Researcher: How does an antibody grip a surface where acidic side chains lie among aromatic rings and exposed backbone? That is the problem at this site on a disulfide oxidoreductase from Bacillales.

The target sequence is: MSQSHPVIEVFGADIICASCVNAPSSKDTYEWLQAAISRKYPEQPFTIRYIDIEGVIDNERDQDYANRIQEDEFFYPLVLVNDEVVGEGYVQIKPVFTALESAGFVPTEE

The starting antibody Fv is: VH: EVQLVESGGGLVQPGGSLRLSCAASGFTISDYAIHWVRQAPGKGLEWVAYIKASRGKTSYADSVKGRFTISADTSKNTAYLQMNSLRAEDTAVYYCARRSSGPPPGFYYWGQGTLVTVSS VL: DIQMTQSPSSLSASVGDRVTITCRASQSISYALAWYQQKPGKAPKLLIYSADNLQSGVPSRFSGSRSGTDFTLTISSLQPEDFATYYCQQYLSLPWTFGQGTKVEIK

Folding the sequences together gives this model.
Amino acid sequence: MSQSHPVIEVFGADIICASCVNAPSSKDTYEWLQAAISRKYPEQPFTIRYIDIEGVIDNERDQDYANRIQEDEFFYPLVLVNDEVVGEGYVQIKPVFTALESAGFVPTEE
Amino acid sequence: EVQLVESGGGLVQPGGSLRLSCAASGFTISDYAIHWVRQAPGKGLEWVAYIKASRGKTSYADSVKGRFTISADTSKNTAYLQMNSLRAEDTAVYYCARRSSGPPPGFYYWGQGTLVTVSS
Amino acid sequence: DIQMTQSPSSLSASVGDRVTITCRASQSISYALAWYQQKPGKAPKLLIYSADNLQSGVPSRFSGSRSGTDFTLTISSLQPEDFATYYCQQYLSLPWTFGQGTKVEIK
């Protein structure tokens, strides 16, 4: 149990804000990130999880992020990689990839 | 169209009080965090306080904590900044501001500002 | 609190010059950085969000970049209407903090 993989977390909610033009849903962001990471870093294990900020949350750390989103400190979807905030609202893939590569991921670029 | 209009600035003596208003239109004020940001003459921007009324949340910069109170009246769609025990260093133009509810994060909507002068 | 150190505090440049303004965060703020333009007597205007995303309606001569905790605003070819003061701001954690500003004067 000494190996650890990068952990990606997506905090989100079902409702897209009324003034968000072309923004993906929180769930779309979660699914898109999972697919994009797997494609760029094949066979490199990672954990990705989705946290519904309006759902039942059973630990203080996740509840703290959910509260801060509800209080407009962050916009959802909020994305973290290894405890570092890498995106909120309209999440861009480059900061996510940069954080993963800092954690030792090697891209499959041809 | 989203608009924010500040009012209530003026001249006040040290130790005095003043209440600023931020009238909102084009959105329901309780649904969004409303921030106050101030700028002393010839100086930079300083975040002061915010309220997210629908969540009952307020937060203050250390420089104003205990002296300023932020509130909102949803029936008037207006936020307020009650400033007590005013000091010369509180002299500034006070802006109310709101983040976009989408991407762009950061303060997209600003009012025009209202000047508060604290002087003997 | 996260401190934002901005430089230079002022500069003078000619129309057509490339202008670079830098902002350093005292700790990691990831991409949670905005750039604002403020003209005399006006409220600040959002130029760039998420360190390098250009706000809609902002001329393409403006760009932003990040290297670690160092952030750069670049104006590729300065125009007369770019006379203003520019501020960076972190929005990762409260209290949200601004750089002290850079005044750009056009000769």
């Amino acid at each position: 149990m000494s190996q650890s993989h990068p952990v990606i977390e997506v905090f989100g909610a079902d409702i897209i804000c009324a003034s968000c033009v072309n923004a993906p849903s929180s769930k779309d962001t979660y699914e898109w990130l999972q697919a994009a990471i797997s494609r760029k870093y094949p066979e490199q294990p990672f954990t990705i999880r989705y946290i519904d900020i309006e759902g039942v949350i059973d630990n203080e750390r996740d509840q703290d992020y959910a509260n801060r989103i509800q209080e407009d400190e962050f916009f959802y979807p909020l994305v973290l990689v290894n405890d570092e905030v890498v995106g909120e609202g309209y999440v861009q893939i480059k900061p996510v990839f940069t954080a993963l590569e800092s954690a030792g991921f090697v891209p499959t670029e041809e | 169209e989203v608009q924010l209009v500040e009012s209530g600035g003026g001249l006040v003596q040290p130790g005095g009080s003043l209440r600023l208003s931020c009238a909102a239109s084009g959105f329901t004020i309780s649904d969004y965090a409303i921030h106050w940001v101030r700028q002393a003459p010839g100086k930079g921007l300083e975040w002061v306080a915010y309220i997210k009324a629908s969540r009952g949340k307020t937060s203050y910069a250390d420089s104003v904590k205990g002296r300023f109170t932020i509130s909102a009246d949803t029936s008037k769609n207006t936020a307020y900044l009650q400033m007590n025990s005013l000091r010369a260093e509180d002299t500034a133009v006070y802006y109310c501001a709101r983040r976009s509810s989408g991407p762009p994060p950061g303060f997209y909507y600003w009012g025009q500002g209202t000047l508060v002068t604290v002087s003997s | 609190d996260i401190q934002m150190t901005q430089s230079p505090s002022s500069l003078s440049a000619s129309v057509g010059d490339r202008v670079t303004i830098t902002c350093r965060a005292s700790q990691s703020i990831s991409y949670a950085l905005a750039w604002y333009q403020q003209k005399p007597g006006k409220a600040p205007k959002l130029l760039i969000y998420s360190a390098d995303n250009l706000q809609s309606g902002v001329p393409s001569r403006f760009s932003g970049s990040r290297s670690g905790t160092d952030f750069t605003l670049t104006i590729s070819s300065l125009q007369p209407e770019d006379f203003a003061t520019y501020y960076c701001q972190q929005y990762l954690s409260l209290p949200w903090t601004f750089g002290q500003g850079t005044k750009v004067e056009i000769k």

Modeller: Every structure and binding outcome here is a computed prediction, with no experimental measurement behind it. Numbering runs sequentially along each chain.

Researcher: Heavy-chain Pro105, in CDR-H3, rests against the target's Phe75 and Glu88. Would swapping proline 105 to aspartate be worth keeping?

Modeller: No, predicted binding declines sharply, and the candidate has no reliable pose. Losing the ring may unsettle the loop, and a carboxylate beside the target's Glu88 probably adds repulsion.

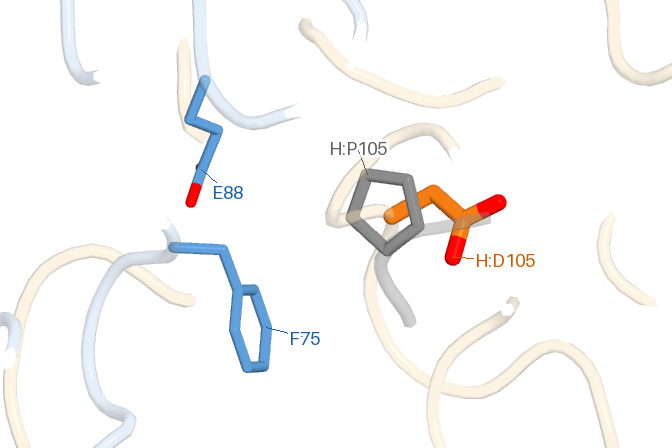
Heavy-chain proline 105 to aspartate near target Phe75 and Glu88, with the old side chain gray, the new one orange and target residues blue. Here and below, any dashes link polar atoms that lie close in one sampled model; the description keeps to bonds found in a majority of the models.

Researcher: Heavy-chain Lys57, in CDR-H2, lies against the target's Glu71. Say what lysine 57 to tyrosine, together with heavy-chain proline 105 to methionine, does to the interaction.

Modeller: It greatly loosens the predicted interaction, leaving no trustworthy placement. Either swap could be responsible, though losing the proline is again suspect.

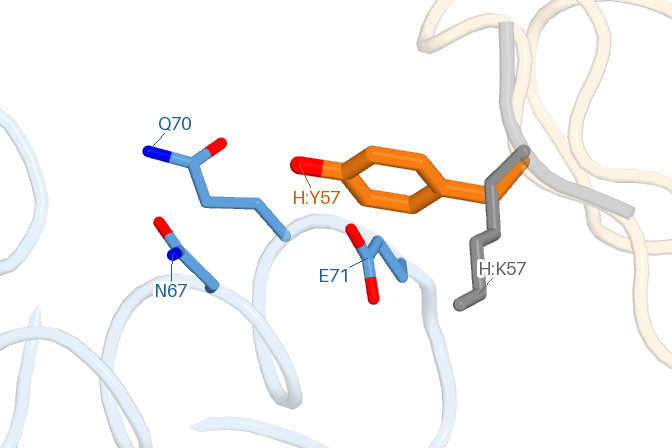
Heavy-chain lysine 57 to tyrosine, laid onto the earlier design's pose, with target Asn67, Gln70 and Glu71.

Researcher: Light-chain Ser30, in CDR-L1, hydrogen-bonds to the backbone of the target's Val85. Tighter or looser binding after serine 30 to tyrosine?

Modeller: Looser, as modelled. Tyrosine keeps that bond, adds one to the target's Glu84 and covers its strand from Glu84 to Val86. But the pose shifts, and heavy-chain Ala33, Lys52 and Arg99 lose contacts with the target's Asp72, although Arg99 gains a salt bridge there. Accommodating the ring seems to cost more than it earns.

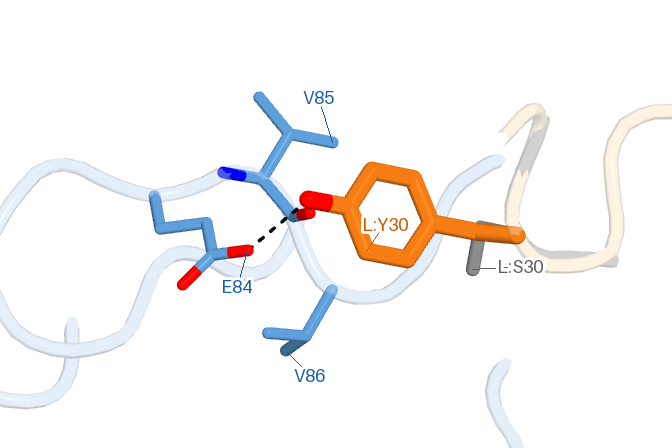
Light-chain serine 30 to tyrosine, the old binder laid onto the new pose, with target Glu84, Val85 and Val86.

Researcher: Light-chain Ser50, in CDR-L2, has no consistent target contact. What is your best estimate for serine 50 to valine, plus heavy-chain lysine 57 to arginine beside the target's Glu71?

Modeller: The pair weakens binding greatly, by this estimate. No dependable pose emerges, so contacts cannot explain why.

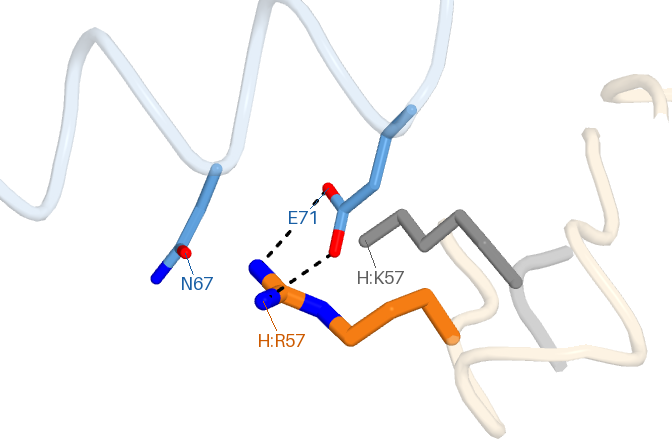
Heavy-chain lysine 57 to arginine, with target Asn67 and Glu71.

Researcher: Heavy-chain Ala33, in CDR-H1, sits against the target's Asp72 and bonds to it through its own backbone. Light-chain Tyr91, in CDR-L3, grazes the target's Glu73 and Glu88. What do alanine 33 to arginine and tyrosine 91 to tryptophan do to affinity?

Modeller: They reduce predicted affinity drastically, and the complex has no clear arrangement. Both add bulk, so crowding is plausible, but neither can be singled out. The starting design remains the best so far.

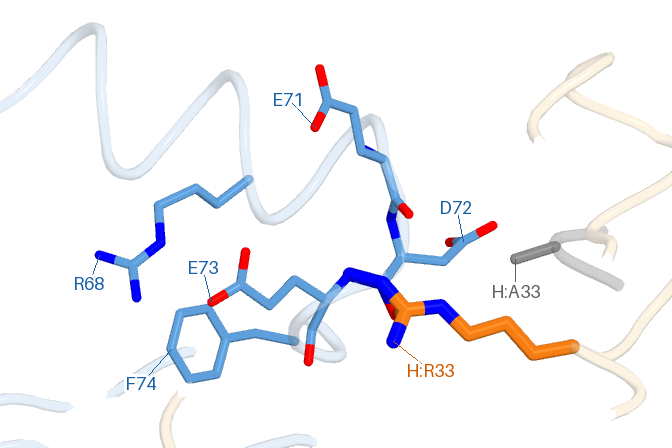
Heavy-chain alanine 33 to arginine, with target Arg68, Glu71, Asp72, Glu73 and Phe74.

Researcher: Take light-chain serine 30 to aspartate, at the bond to the target's Val85, with light-chain leucine 94 to arginine, where the CDR-L3 leucine brushes the target's Glu73. Is this candidate a stronger binder than the best design so far?

Modeller: Yes, it is predicted to be stronger, and both swaps carry forward. Light-chain Asp30 keeps the backbone bond and nestles against the target's Glu84 and Val85. Light-chain Arg94 forms a salt bridge with the target's Glu73, which heavy-chain Tyr50 now also bonds to. These gains apparently outweigh some lost heavy-chain contacts and the like charges nearby: the target's Glu84 for the aspartate and its Arg68 for the arginine. This candidate cannot apportion the credit.

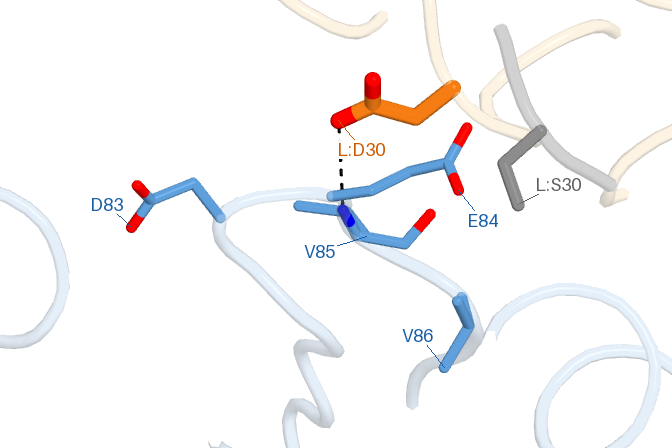
Light-chain serine 30 to aspartate, with target Asp83, Glu84, Val85 and Val86.

Researcher: Light-chain Ala32, in CDR-L1, makes no lasting contact with the target. Would alanine 32 to valine be worth adopting?

Modeller: Yes, computed binding improves, so it stays. Valine reaches the target's Phe74 and Val85, probably filling a hydrophobic gap that alanine is too short for.

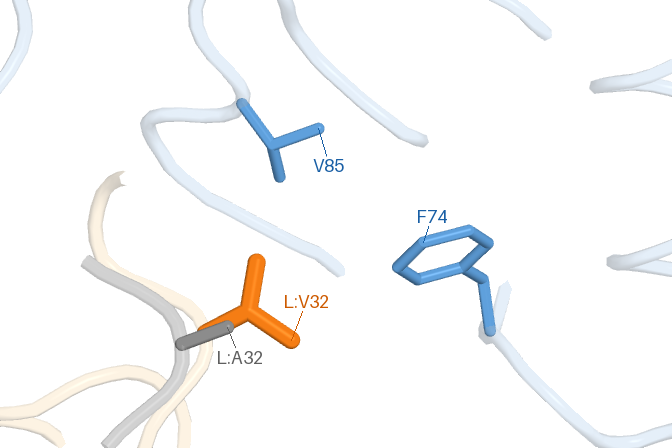
Light-chain alanine 32 to valine, with target Phe74 and Val85.

Researcher: Light-chain Tyr91 now hydrogen-bonds to the target's Glu88. Say what tyrosine 91 to arginine does to the interaction.

Modeller: It tightens the modelled interaction and joins the best design so far. Arginine makes a salt bridge with the target's Glu88 and a hydrogen bond to the backbone of its Glu73. A long, flexible, positive side chain seems well suited to linking the two.

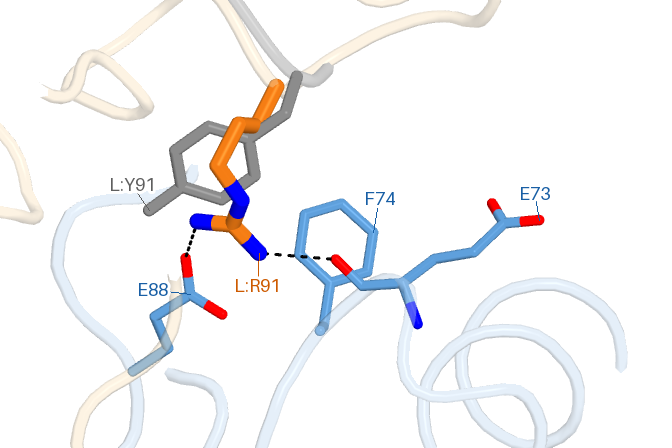
Light-chain tyrosine 91 to arginine, with target Glu73, Phe74 and Glu88.

Researcher: Heavy-chain Gly102, in CDR-H3, skims the target's Ser19 and Phe75, while light-chain Ser93 hardly meets its Arg68. Tighter or looser after glycine 102 to lysine and serine 93 to aspartate?

Modeller: Looser in the prediction, so neither is kept. The lysine bonds to the backbone of the target's Ser19, and the aspartate pairs with its Arg68. Despite further gains nearby, heavy-chain Pro103 and Pro104 lose contact with the target's Cys20 and Tyr90 respectively. Replacing glycine may reshape the loop, though that swap is not isolated.

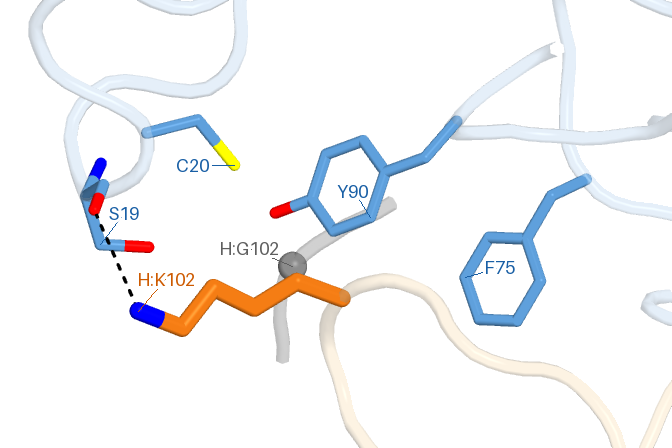
Heavy-chain glycine 102 to lysine, with target Ser19, Cys20, Phe75 and Tyr90.

Researcher: Heavy-chain Tyr32, in CDR-H1, only grazes the target's Asp72. By your estimate, does tyrosine 32 to lysine strengthen, weaken or preserve binding?

Modeller: Preserves it, by this estimate, and the tyrosine stays. Lysine also scarcely reaches the target's Asp72, so its charge seems to find no partner.

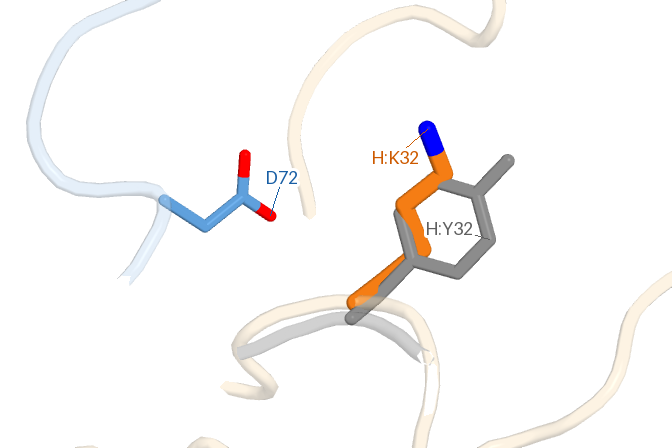
Heavy-chain tyrosine 32 to lysine, with target Asp72.

Researcher: Light-chain Arg94 pairs with the target's Glu73, close to its Arg68. What does reverting arginine 94 to leucine do to affinity?

Modeller: It leaves predicted affinity about the same, so arginine remains. Leucine still rests on the target's Glu73, and losing the salt bridge may be offset by relieving repulsion. This hints that light-chain Asp30 matters more in their joint gain, although the surroundings have since changed.

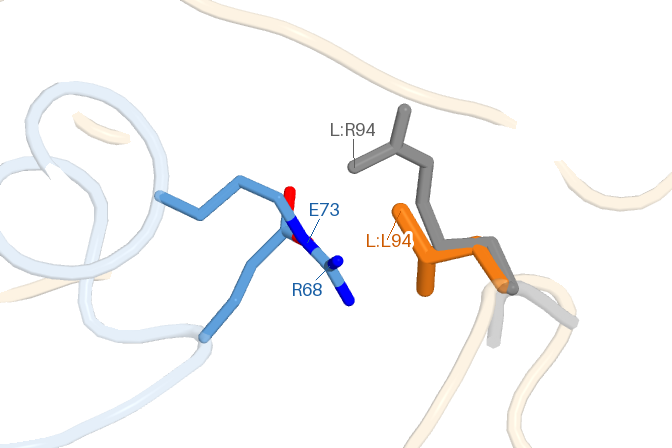
Light-chain arginine 94 to leucine, with target Arg68 and Glu73.

Researcher: Heavy-chain Lys57 still lies against the target's Glu71. Does lysine 57 to arginine alone give a stronger binder?

Modeller: No, an equivalent one by prediction, and it is not adopted. Arginine adds a salt bridge to the target's Glu71, while light-chain Asn53 loses its bond to the target's Gln92, perhaps cancelling the benefit. That tolerance casts suspicion on light-chain Val50 in the earlier pair, albeit in a different background.

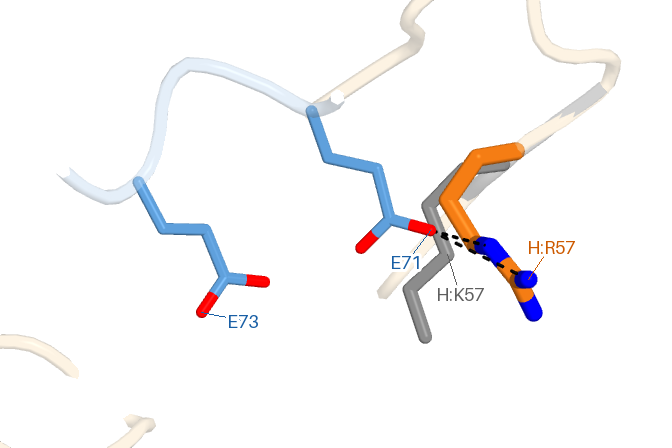
Heavy-chain lysine 57 to arginine, with target Glu71 and Glu73.

Researcher: Light-chain Arg91 links the target's Glu88 and Glu73 backbone. Would arginine 91 to glutamine be worth keeping?

Modeller: No, expected binding declines. Glutamine loses both links and merely brushes the target's Arg68 and Phe74. Heavy-chain Arg99 takes over the bridge to the target's Glu88, but contacts with its Asp72 suffer. The position appears to need both reach and positive charge.

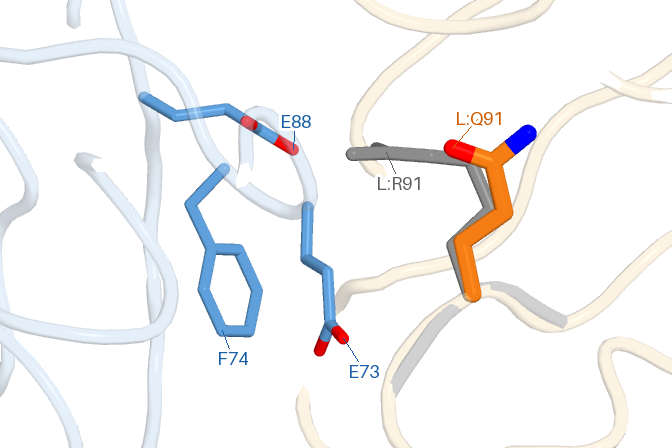
Light-chain arginine 91 to glutamine, with target Glu73, Phe74 and Glu88.

Researcher: Light-chain Tyr49, in the framework, lightly contacts the target's Glu88 and Tyr90. Say what tyrosine 49 to glutamate does.

Modeller: It loosens the computed interaction and is dropped. The new carboxylate sits near the target's Glu88, and both heavy-chain Pro104 and light-chain Asn53 lose contact with its Tyr90. Repulsion probably disturbs this corner.

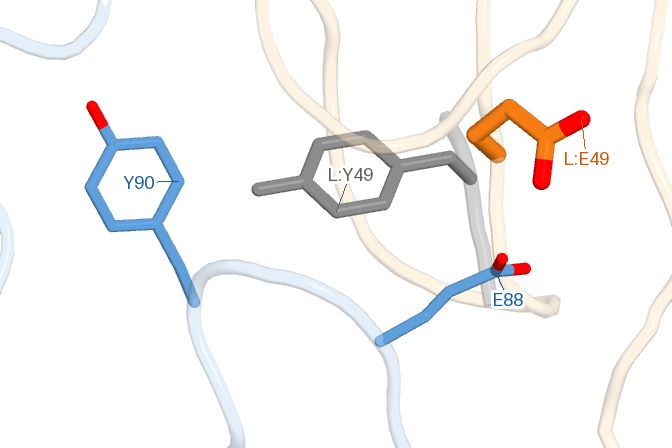
Light-chain tyrosine 49 to glutamate, with target Glu88 and Tyr90.

Researcher: Light-chain Tyr31 lies on the target's Val86 and Pro95 and bonds backbone to backbone with its Val85. Heavy-chain Pro105 rests on the target's Glu88. Tighter or looser after tyrosine 31 to serine and proline 105 to isoleucine?

Modeller: Much looser, as predicted. Isoleucine adds contact with the target's Phe74 and Phe75, but serine only just reaches its Val85, giving up the bond and the packing. Lost aromatic cover and lost loop rigidity could both contribute.

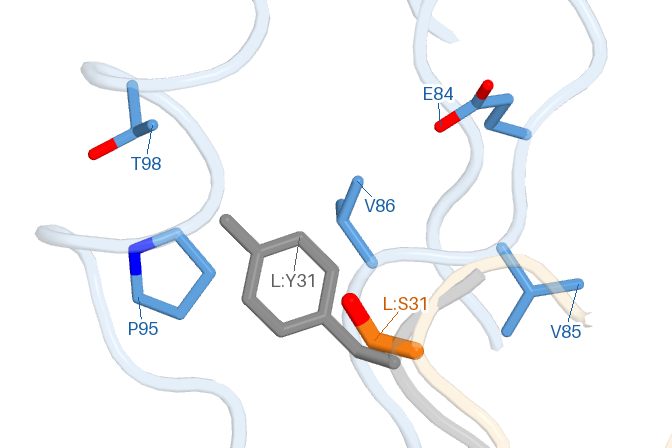
Light-chain tyrosine 31 to serine, with target Glu84, Val85, Val86, Pro95 and Thr98.

Researcher: Which design is best overall?

Modeller: The one with four light-chain swaps: serine 30 to aspartate, alanine 32 to valine, tyrosine 91 to arginine and leucine 94 to arginine. It is predicted to bind far better than the start, with a confidently modelled interface.

Its sequence is: VH: EVQLVESGGGLVQPGGSLRLSCAASGFTISDYAIHWVRQAPGKGLEWVAYIKASRGKTSYADSVKGRFTISADTSKNTAYLQMNSLRAEDTAVYYCARRSSGPPPGFYYWGQGTLVTVSS VL: DIQMTQSPSSLSASVGDRVTITCRASQSIDYVLAWYQQKPGKAPKLLIYSADNLQSGVPSRFSGSRSGTDFTLTISSLQPEDFATYYCQQRLSRPWTFGQGTKVEIK

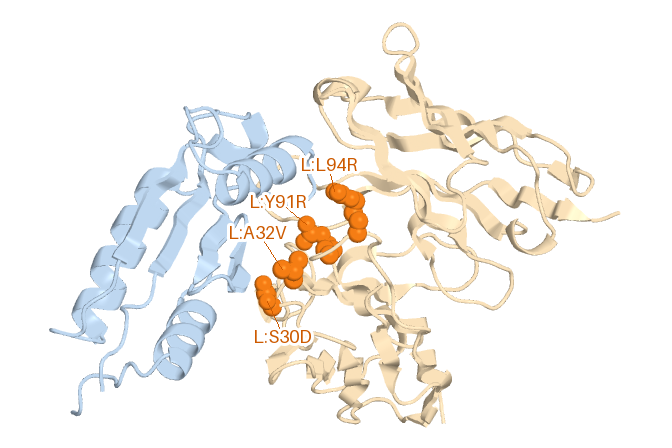
The whole final complex, target pale blue and binder pale orange, with side chains that differ from the start as orange spheres.

Researcher: So what does this target want from a binder?

Modeller: The predictions favor positive side chains that reach its acids, notably light-chain Arg91 at the target's Glu88, with heavy-chain Lys52 and Arg99 at its Asp72. Along the target's Val85 strand, they favor a compact hydrogen-bonding residue at light-chain 30, aromatic Tyr31 and a small hydrophobe at 32. Light-chain Asp30 is tolerated beside the target's Glu84, perhaps because light-chain Arg66 pairs with that acid. Heavy-chain prolines 103 to 105 cover the target's Phe75, Glu88 and Tyr90.

The predictions argue against acids near the target's Glu88, a bulky ring at light-chain 30 and replacing heavy-chain Pro105. Extra salt bridges at heavy-chain 57 or light-chain 94 bring little predicted benefit, so judge each new contact by what the rest of the interface gives up for it.